An antibody approaching this site has to cover greasy side chains and charged ones at the same time. Burying the first kind is usually favorable, but burying a charge strips away its water, a cost that has to be repaid by well-placed polar partners. The target is a bacterial GIY-YIG nuclease family protein, and the site spans a helix and a neighboring strand. All structures and binding effects described here are computed estimates that would need testing by experiment.

The target sequence is: MTFYVYAIQSMSGRIYIGQTADFEKRLALHNAGAVSPTRHDRPWTLRKLQAFGTREQARYLERCLKRSRGSRQKWLATK

The starting antibody Fv is: VH: EVQLVESGGGLVQPGGSLRLSCAASGFDLENYFIHWVRQAPGKGLEWVASILAFVDLTSYADSVKGRFTISADTSKNTAYLQMNSLRAEDTAVYYCARLFALAFDYWGQGTLVTVSS VL: DIQMTQSPSSLSASVGDRVTITCRASQSASNFLAWYQQKPGKAPKLLIYSTSSLQSGVPSRFSGSRSGTDFTLTISSLQPEDFATYYCQQRSGSSYTFGQGTKVEIK

Predicted starting complex, target first:
Amino acid sequence: MTFYVYAIQSMSGRIYIGQTADFEKRLALHNAGAVSPTRHDRPWTLRKLQAFGTREQARYLERCLKRSRGSRQKWLATK
Amino acid sequence: EVQLVESGGGLVQPGGSLRLSCAASGFDLENYFIHWVRQAPGKGLEWVASILAFVDLTSYADSVKGRFTISADTSKNTAYLQMNSLRAEDTAVYYCARLFALAFDYWGQGTLVTVSS
Amino acid sequence: DIQMTQSPSSLSASVGDRVTITCRASQSASNFLAWYQQKPGKAPKLLIYSTSSLQSGVPSRFSGSRSGTDFTLTISSLQPEDFATYYCQQRSGSSYTFGQGTKVEIK
Repeated sequence: MTFYVYAIQSMSGRIYIGQTADFEKRLALHNAGAVSPTRHDRPWTLRKLQAFGTREQARYLERCLKRSRGSRQKWLATK
Repeated sequence: EVQLVESGGGLVQPGGSLRLSCAASGFDLENYFIHWVRQAPGKGLEWVASILAFVDLTSYADSVKGRFTISADTSKNTAYLQMNSLRAEDTAVYYCARLFALAFDYWGQGTLVTVSS
Repeated sequence: DIQMTQSPSSLSASVGDRVTITCRASQSASNFLAWYQQKPGKAPKLLIYSTSSLQSGVPSRFSGSRSGTDFTLTISSLQPEDFATYYCQQRSGSSYTFGQGTKVEIK
């Protein structure tokens, strides 16, 4: 089973970081207003998506990216 | 304005091949899930395939797995459906559509594929 | 997989009538259900997404609702331009499933 860490970007340029096993559904939830942090700056589009073989690997990266602006900026700078 | 335009339909013999194109404008195709949905003459809608071109993430209906390949060329803002080993039951109007909120918010006009001897 | 059964298959109604079309899911389904209108020779047009959200540019006489596994499209006052076939649509796993369609004829 594949797990993803993703960055999505709003029209205003805001970045949101998340983790999911089903990115198609998760992006739809963001754009439907069903996720509180992203409800008010819709629509959101994909900026980066990285795959992992375990949920633990994906959660670790997600936590690092949420805790550190420098780590987030470095990760976003690569494809 | 958001627009999708299909092309490449035509008449083909059983066992033949055809490539459909879906040219997008008004948005970056790479960042959206793009789908193919078909409709046999006088019949309902049937989902065929999807792609998220950003990471080449694809899925297919069981009826077309192994025969059809969805792809994209992001430099041309265009998705493709390569159809191989065509059968009479593949005869349909083929639409491309953009996904939003797990619904198809924009559709092309469709392109007709006829598989007949 | 979730199968969607629409009812009725067809109906005939007068301008001004209230029309309801039902889509029943074969099992528990998410609120990500969409309704489409299709006129002869044209592509489908999105009317309702996420059960009850009206797509931009769609007249307010169209509405969507849910009760359990039954999803309903309502046209509050039928207009001549509403002659069309209507489809519901759901996602199941990575697949997308459409109802068989409901043809609406104007008397």

Numbering runs sequentially along each chain and follows no antibody scheme. Binder residues carry the label VH or VL, and unlabeled residues belong to the target.

At the start, VH His35, VL Arg91 and VL Tyr96 make polar contacts with Glu24 on the helix. VH Phe33 and VH Leu52 rest against Phe23, while the rest of the binder's contacts in CDR-H2 lie along the strand from Leu46 to Leu49. This design is the first running best.

The first candidate is VH Phe54Tyr, in CDR-H2, where the phenylalanine lies against Leu46, Arg47 and Lys48. Predicted binding is much stronger, and this becomes the running best. The tyrosine keeps Leu46 and Lys48 and trades Arg47 for Leu49. A ring with a polar tip may suit this mixture of greasy and charged residues, although no new hydrogen bond appears to explain the gain.

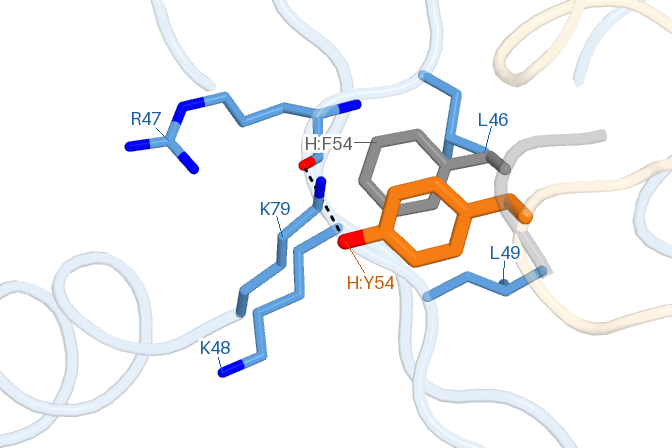
VH Phe54Tyr beside Leu46, Arg47, Lys48, Leu49 and Lys79, with the old side chain gray, the new one orange and target residues blue. These views use one predicted model apiece and draw its polar contacts as dashes; the description keeps to bonds found in a majority of the models.

Next comes VH Phe33Leu + VH Tyr54Arg. The CDR-H1 phenylalanine covers Phe23 and Glu24, and the tyrosine covers Leu46, Lys48 and Leu49. By the model, this candidate is far less likely to bind, and it has no reliable placement on the target. Losing a ring against Phe23 could be responsible, as could bringing a positive charge near Arg47 and Lys48; the pair cannot separate these explanations.

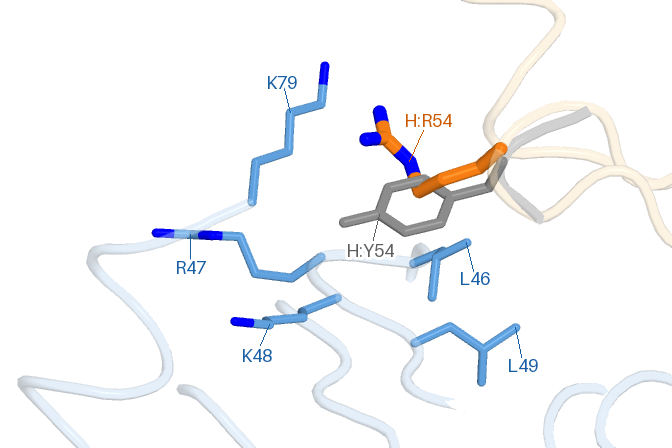
VH Tyr54Arg overlaid on the earlier pose, near Leu46, Arg47, Lys48, Leu49 and Lys79.

VL Tyr96Lys replaces a CDR-L3 residue that both presses against Glu24 and hydrogen-bonds to it. Predicted affinity decreases sharply, and no dependable pose emerges. Opposite charges look like a natural match, but lysine is flexible and costly to dehydrate, and in these surroundings it may not make up for the ring's packing.

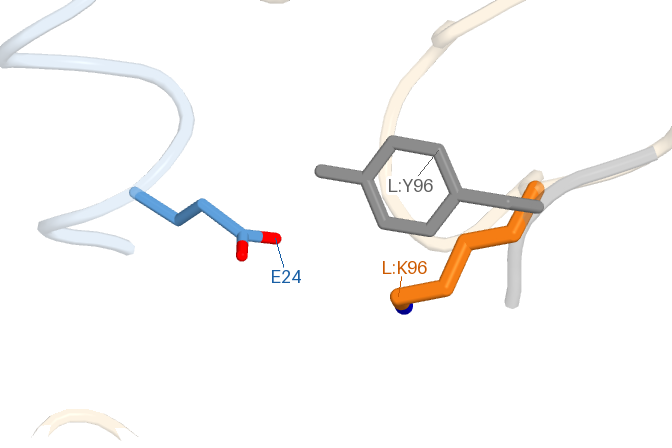
VL Tyr96Lys overlaid on the earlier pose, next to Glu24.

The same lysine appears in VH Tyr54Gln + VH Leu102Gly + VL Tyr96Lys. Here the tyrosines give up their contacts with the strand and with Glu24, and the CDR-H3 leucine is taken from against Glu24, Lys25 and Ala28. Predicted binding is weaker, so the running best stands.

This candidate does have a defined pose. VH Gln54 hydrogen-bonds to the Leu46 backbone, VL Lys96 forms a salt bridge with Glu24, and VH Gly102 only grazes Ala28. New contacts form with Thr45, Leu46 and Ala32, but VH Leu52 leaves Leu46 and VL Arg91 loses its salt bridge to Asp22. The gains apparently fall short of the losses.

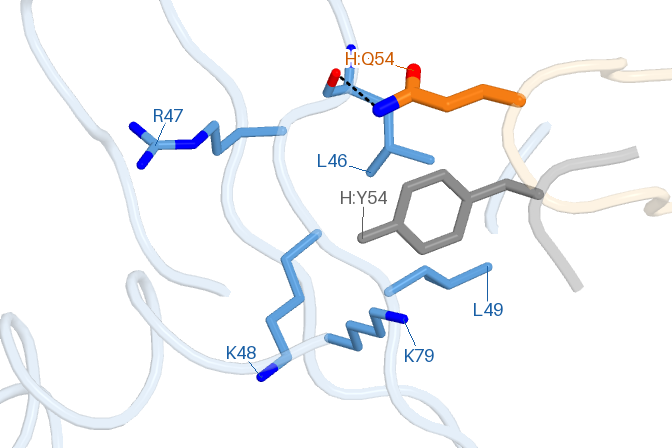
VH Tyr54Gln with Leu46, Arg47, Lys48, Leu49 and Lys79.

VH Leu52Arg changes a CDR-H2 side chain nestled against Phe23 and Leu46. The edit is predicted to be highly damaging, leaving the binder without a convincing pose. The likely reason is that this hydrophobic patch offers a long, charged side chain nothing in return for its lost water.

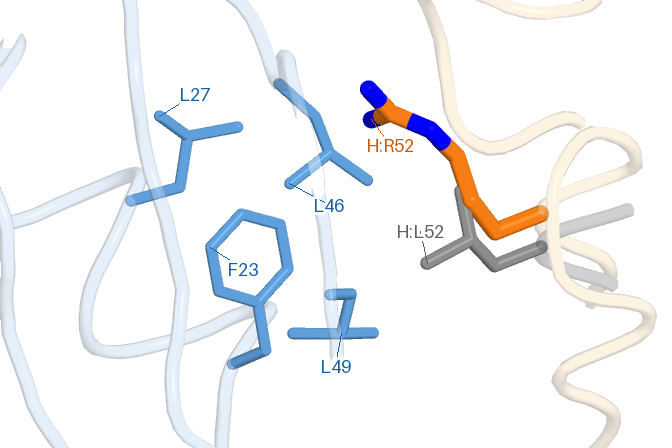
VH Leu52Arg with Phe23, Leu27, Leu46 and Leu49.

VL Tyr96Phe keeps the ring that lies against Glu24 and removes only the hydroxyl that bonds to it. The model makes this candidate much less likely to bind and cannot place it with confidence. So small an edit is informative: it suggests that covering the carboxylate without supplying a polar partner is expensive.

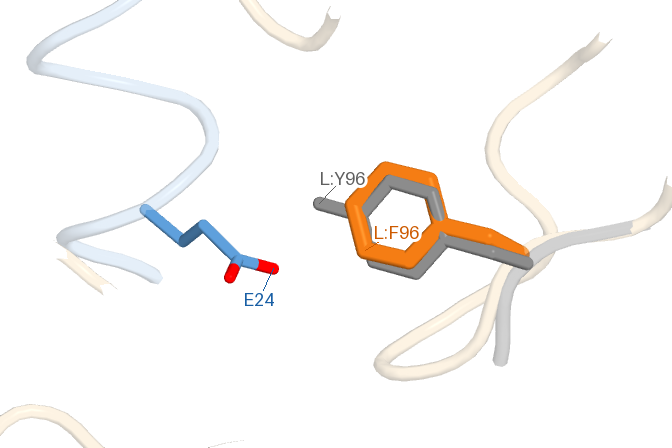
VL Tyr96Phe overlaid on the earlier pose, beside Glu24.

In VH Phe100Asp + VH Leu102Ala + VL Arg91Gly, three contacts change together: the phenylalanine on Asn31, the leucine along the helix, and the arginine's salt bridges to Asp22 and Glu24. The combination is predicted to destabilize the complex greatly. The binder adopts a different pose, with VH Asp100 hydrogen-bonded to the Lys79 backbone and neither of the other new residues in steady contact. Too much of the hold on the helix has probably gone at once.

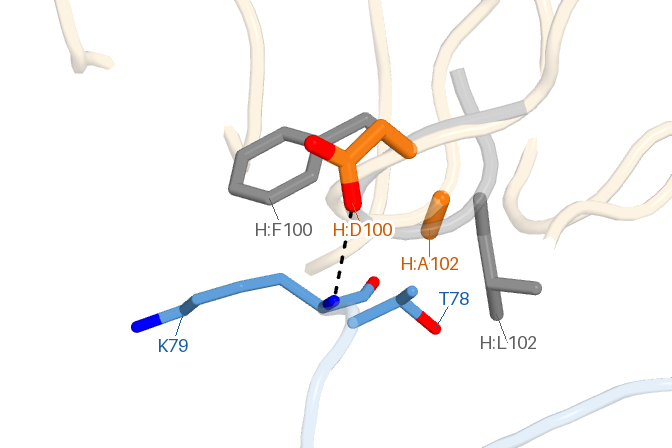
VH Phe100Asp and VH Leu102Ala near Thr78 and Lys79, with the old binder laid onto the new pose.

The next candidate is VH His35Lys + VH Leu52Phe + VH Leu99Ala. The histidine hydrogen-bonds to Glu24, VH Leu99 sits against that same glutamate, and VH Leu52 touches Phe23 and Leu46. Predicted affinity decreases steeply, with no trustworthy pose. The edits may disturb the enclosure around Glu24, crowd the hydrophobic patch, or both.

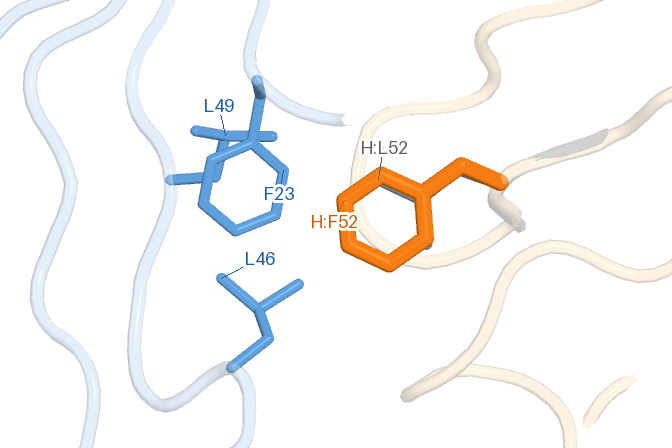
VH Leu52Phe overlaid on the earlier pose, with Phe23, Leu46 and Leu49.

VH Asn31Trp + VH Phe33His + VH Phe100Tyr alters an asparagine that just brushes Leu46, the ring over Phe23 and Glu24, and the ring on the target's Asn31. Predicted binding is far weaker, and the model settles on no clear arrangement. Histidine may be too polar a partner for Phe23, or tryptophan too bulky for its spot, but no single edit can be blamed.

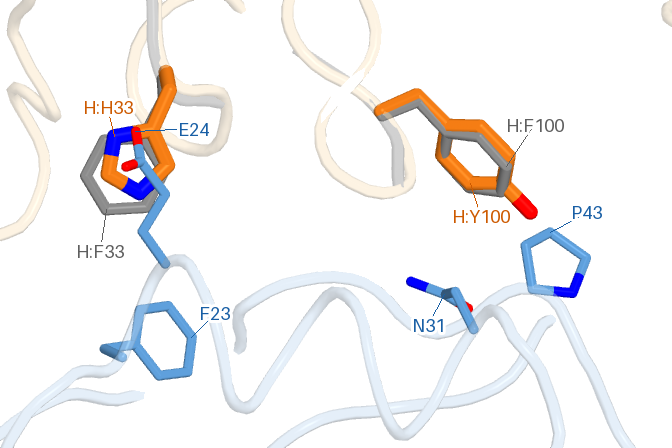
VH Phe100Tyr and VH Phe33His overlaid on the earlier pose, with Phe23, Glu24, Asn31 and Pro43.

VH Leu102Gly + VL Phe32Leu shrinks two residues facing the helix. The leucine touches Glu24, Lys25 and Ala28, and the CDR-L1 phenylalanine touches Ala28, Leu29 and Ala32. The pair is predicted to be advantageous and becomes the running best.

VH Gly102 hardly reaches Ala28, while VL Leu32 retains Ala28 and Leu29. Meanwhile VH Ala101 comes to rest on Asn31, and VL Arg91 on Lys25. Less bulk may let neighboring residues settle against the helix, though the credit belongs to the two edits jointly.

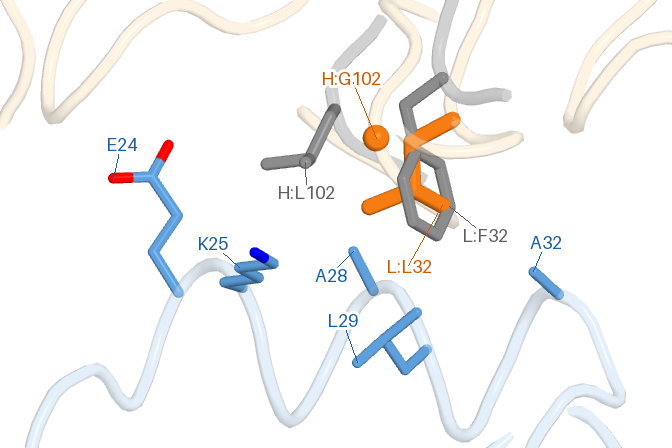
VL Phe32Leu and VH Leu102Gly with Glu24, Lys25, Ala28, Leu29 and Ala32.

VH Phe33Leu now returns by itself, again removing the ring from Phe23 and Glu24. Predicted affinity decreases greatly, and a reliable pose is lost. Hydrophobic character alone is evidently insufficient here, and the breadth and flat face of phenylalanine probably matter. This edit could also account for the earlier result with VH Tyr54Arg, leaving the arginine's own effect unknown.

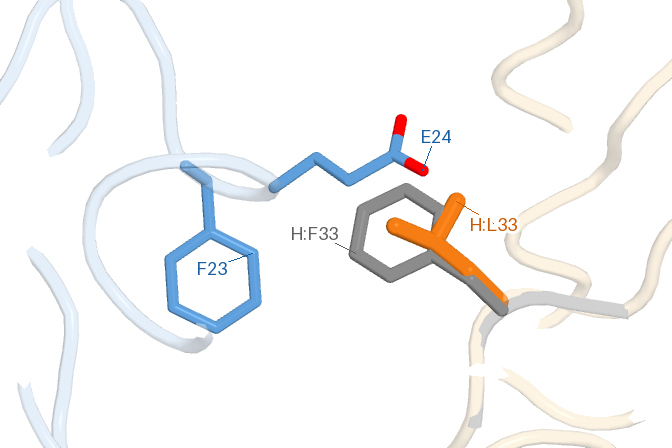
VH Phe33Leu overlaid on the earlier pose, against Phe23 and Glu24.

In VH Tyr54Leu + VL Ala29Ser, the tyrosine being replaced touches Leu46, Lys48, Leu49 and, in the current running best, Lys79. The CDR-L1 alanine has no lasting contact with the target. This candidate is far less likely to bind, by the model, and yields no credible pose. Suspicion falls on the leucine, which has neither the tyrosine's broad ring nor a polar group, but it is not tested alone.

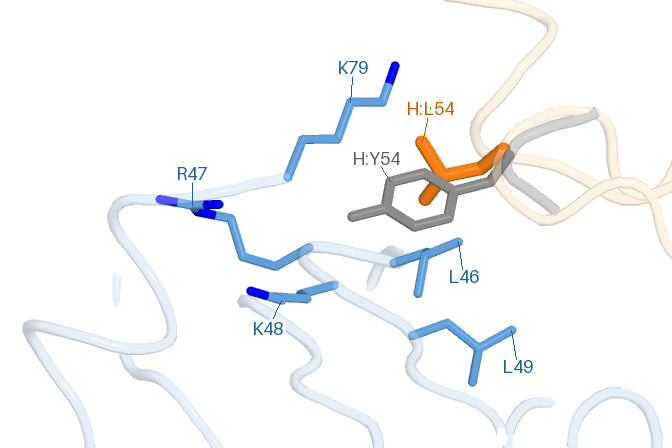
VH Tyr54Leu overlaid on the earlier pose, with Leu46, Arg47, Lys48, Leu49 and Lys79.

VH Tyr54Gln + VL Ala29Ser + VL Tyr96Lys changes those same two positions, along with the tyrosine that hydrogen-bonds to Glu24. Together the edits are predicted to stabilize the complex, and all three enter the running best.

VH Gln54 lies against Leu46 and hydrogen-bonds to its backbone, VL Lys96 makes a salt bridge with Glu24, and VL Ser29 stays out of steady contact. VH Asn31 gains Thr45, VH Phe33 gains Leu27 and VH Val55 gains Leu46, while VH Leu52 loses Leu46 and VH Glu30 loses a salt bridge to Lys79. The earlier candidate with this glutamine and lysine differs only in lacking VL Leu32 and VL Ser29. The value of these polar contacts therefore seems to depend on CDR-L1, perhaps through how it seats the binder on the helix.

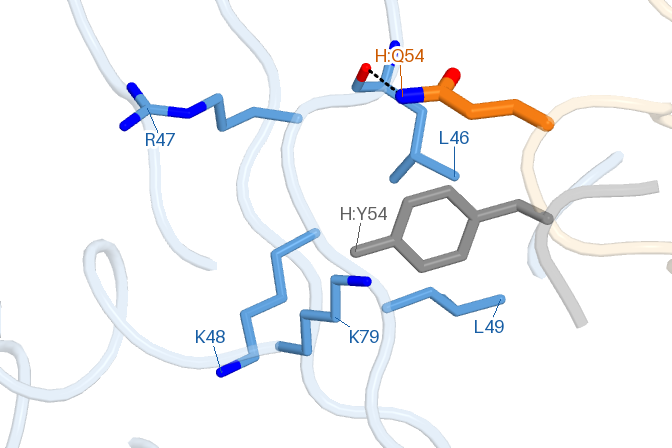
VH Tyr54Gln with Leu46, Arg47, Lys48, Leu49 and Lys79.

VH Gln54Tyr + VH Gly102Leu + VL Lys96Tyr restores three larger residues in place of the backbone-bonded glutamine, the glycine skimming Ala28 and the lysine paired with Glu24. Predicted binding is weaker, and the edits are dropped. The restored side chains recover their former contacts, and VH Leu52 regains Leu46, but the recent additions at Thr45, Leu27 and Leu46 disappear. Extra bulk may prevent the neighbors from fitting as closely.

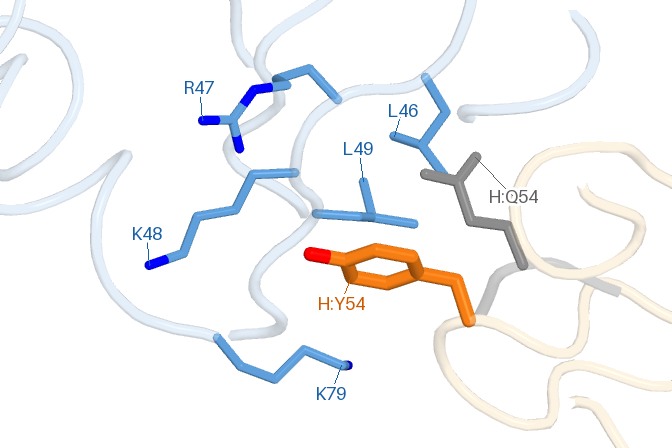
VH Gln54Tyr with Leu46, Arg47, Lys48, Leu49 and Lys79.

VH His35Asn + VL Lys96Gln exchanges two partners of Glu24, one hydrogen-bonded and one salt-bridged, for neutral amides. The pair is predicted to be severely damaging, and no firm pose remains. Amides can donate hydrogen bonds, so polarity alone seems insufficient; the reach of the histidine, the charge of the lysine, or both may be needed.

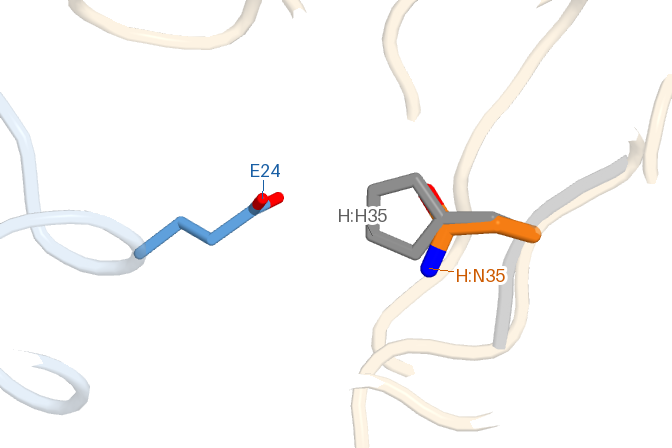
VH His35Asn overlaid on the earlier pose, near Glu24.

VH Phe100Met replaces the CDR-H3 ring that now rests on Asn31 and Pro43. The edit is predicted to be tolerated, with essentially no change, and the running best keeps its phenylalanine. Methionine touches the same two residues, suggesting that this spot accepts a sizable nonpolar side chain whether or not it is aromatic.

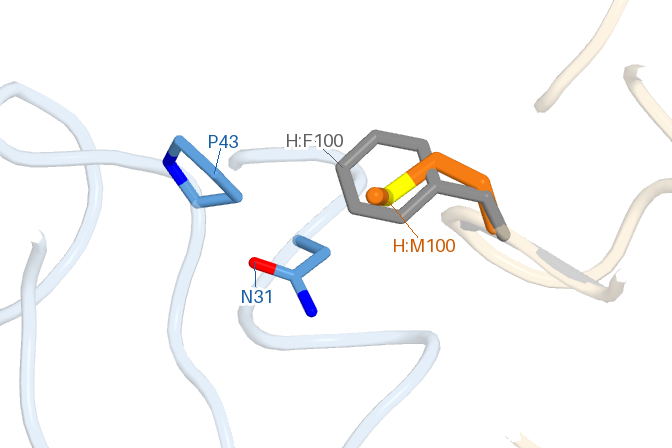
VH Phe100Met with Asn31 and Pro43.

VL Arg91Ser removes the CDR-L3 arginine, which is salt-bridged to Glu24. Predicted affinity decreases by a wide margin. Serine makes no steady contact with the target, and VH Asn31 also slips off Thr45. Being short and uncharged, serine presumably cannot serve the glutamate, and VL Lys96 does not compensate.

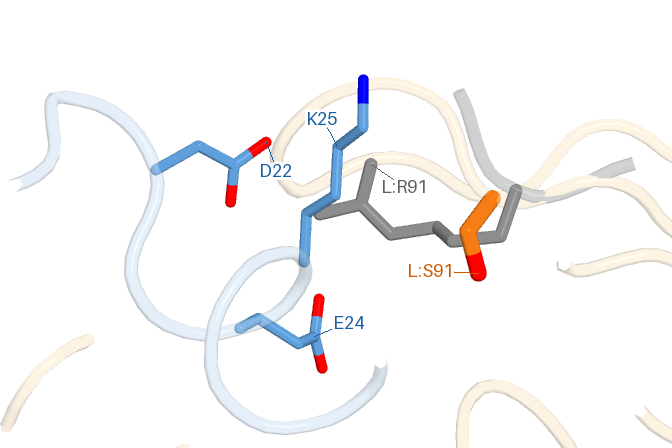
VL Arg91Ser with Asp22, Glu24 and Lys25.

VH Asn31Gln adds one methylene to the CDR-H1 residue lying against Thr45. By the model, the candidate is less likely to bind, and it is not kept. The glutamine makes only glancing contact with Thr45, and VH Phe33 loses Leu27. The longer side chain may nudge the loop out of its close fit.

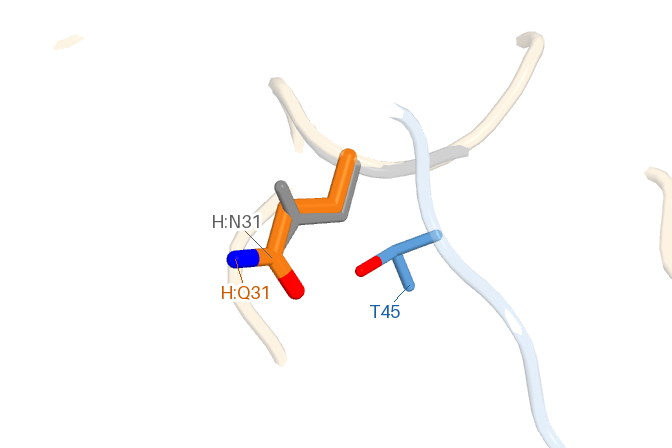
VH Asn31Gln beside Thr45.

The overall best is the design made by VH Tyr54Gln + VL Ala29Ser + VL Tyr96Lys. Relative to the start, it carries VH Phe54Gln + VH Leu102Gly + VL Ala29Ser + VL Phe32Leu + VL Tyr96Lys. Its predicted binding is much stronger than the starting design's, and its interface is modelled with confidence.

Its sequence is: VH: EVQLVESGGGLVQPGGSLRLSCAASGFDLENYFIHWVRQAPGKGLEWVASILAQVDLTSYADSVKGRFTISADTSKNTAYLQMNSLRAEDTAVYYCARLFAGAFDYWGQGTLVTVSS VL: DIQMTQSPSSLSASVGDRVTITCRASQSSSNLLAWYQQKPGKAPKLLIYSTSSLQSGVPSRFSGSRSGTDFTLTISSLQPEDFATYYCQQRSGSSKTFGQGTKVEIK

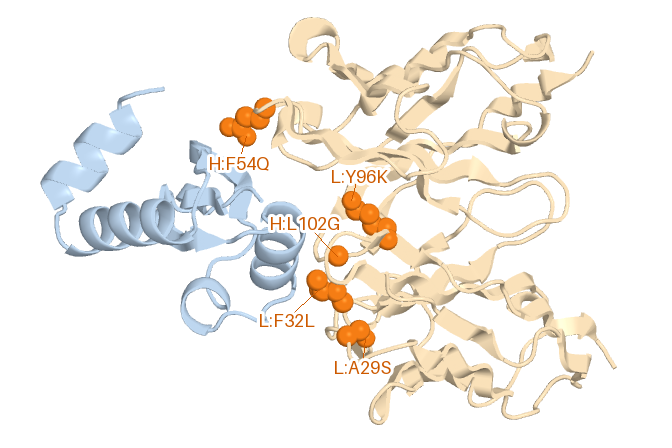
The final complex, with the target pale blue, the binder pale orange and side chains that differ from the start as orange spheres.

The predictions favor a binder that surrounds Glu24 with long or well-placed polar partners: arginine at VL 91, histidine at VH 35, and lysine or tyrosine at VL 96. Lysine there succeeds only in company with the other retained edits, and the histidine is never tested alone. Beside this polar cluster, Phe23 is best served by phenylalanine at VH 33 and a nonpolar residue such as leucine at VH 52.

Along the strand, the predictions favor tyrosine over phenylalanine at VH 54, or, in the final combination, a glutamine that bonds to the Leu46 backbone. Thr45 prefers asparagine to glutamine at VH 31. Around Ala28, the smaller pairing of glycine at VH 102 and leucine at VL 32 is favored, while VH 100 accepts phenylalanine or methionine. The changes to avoid, by the model, are removing a polar partner from Glu24, giving up the ring against Phe23, and pushing a charge into the hydrophobic patch around Phe23 and Leu46.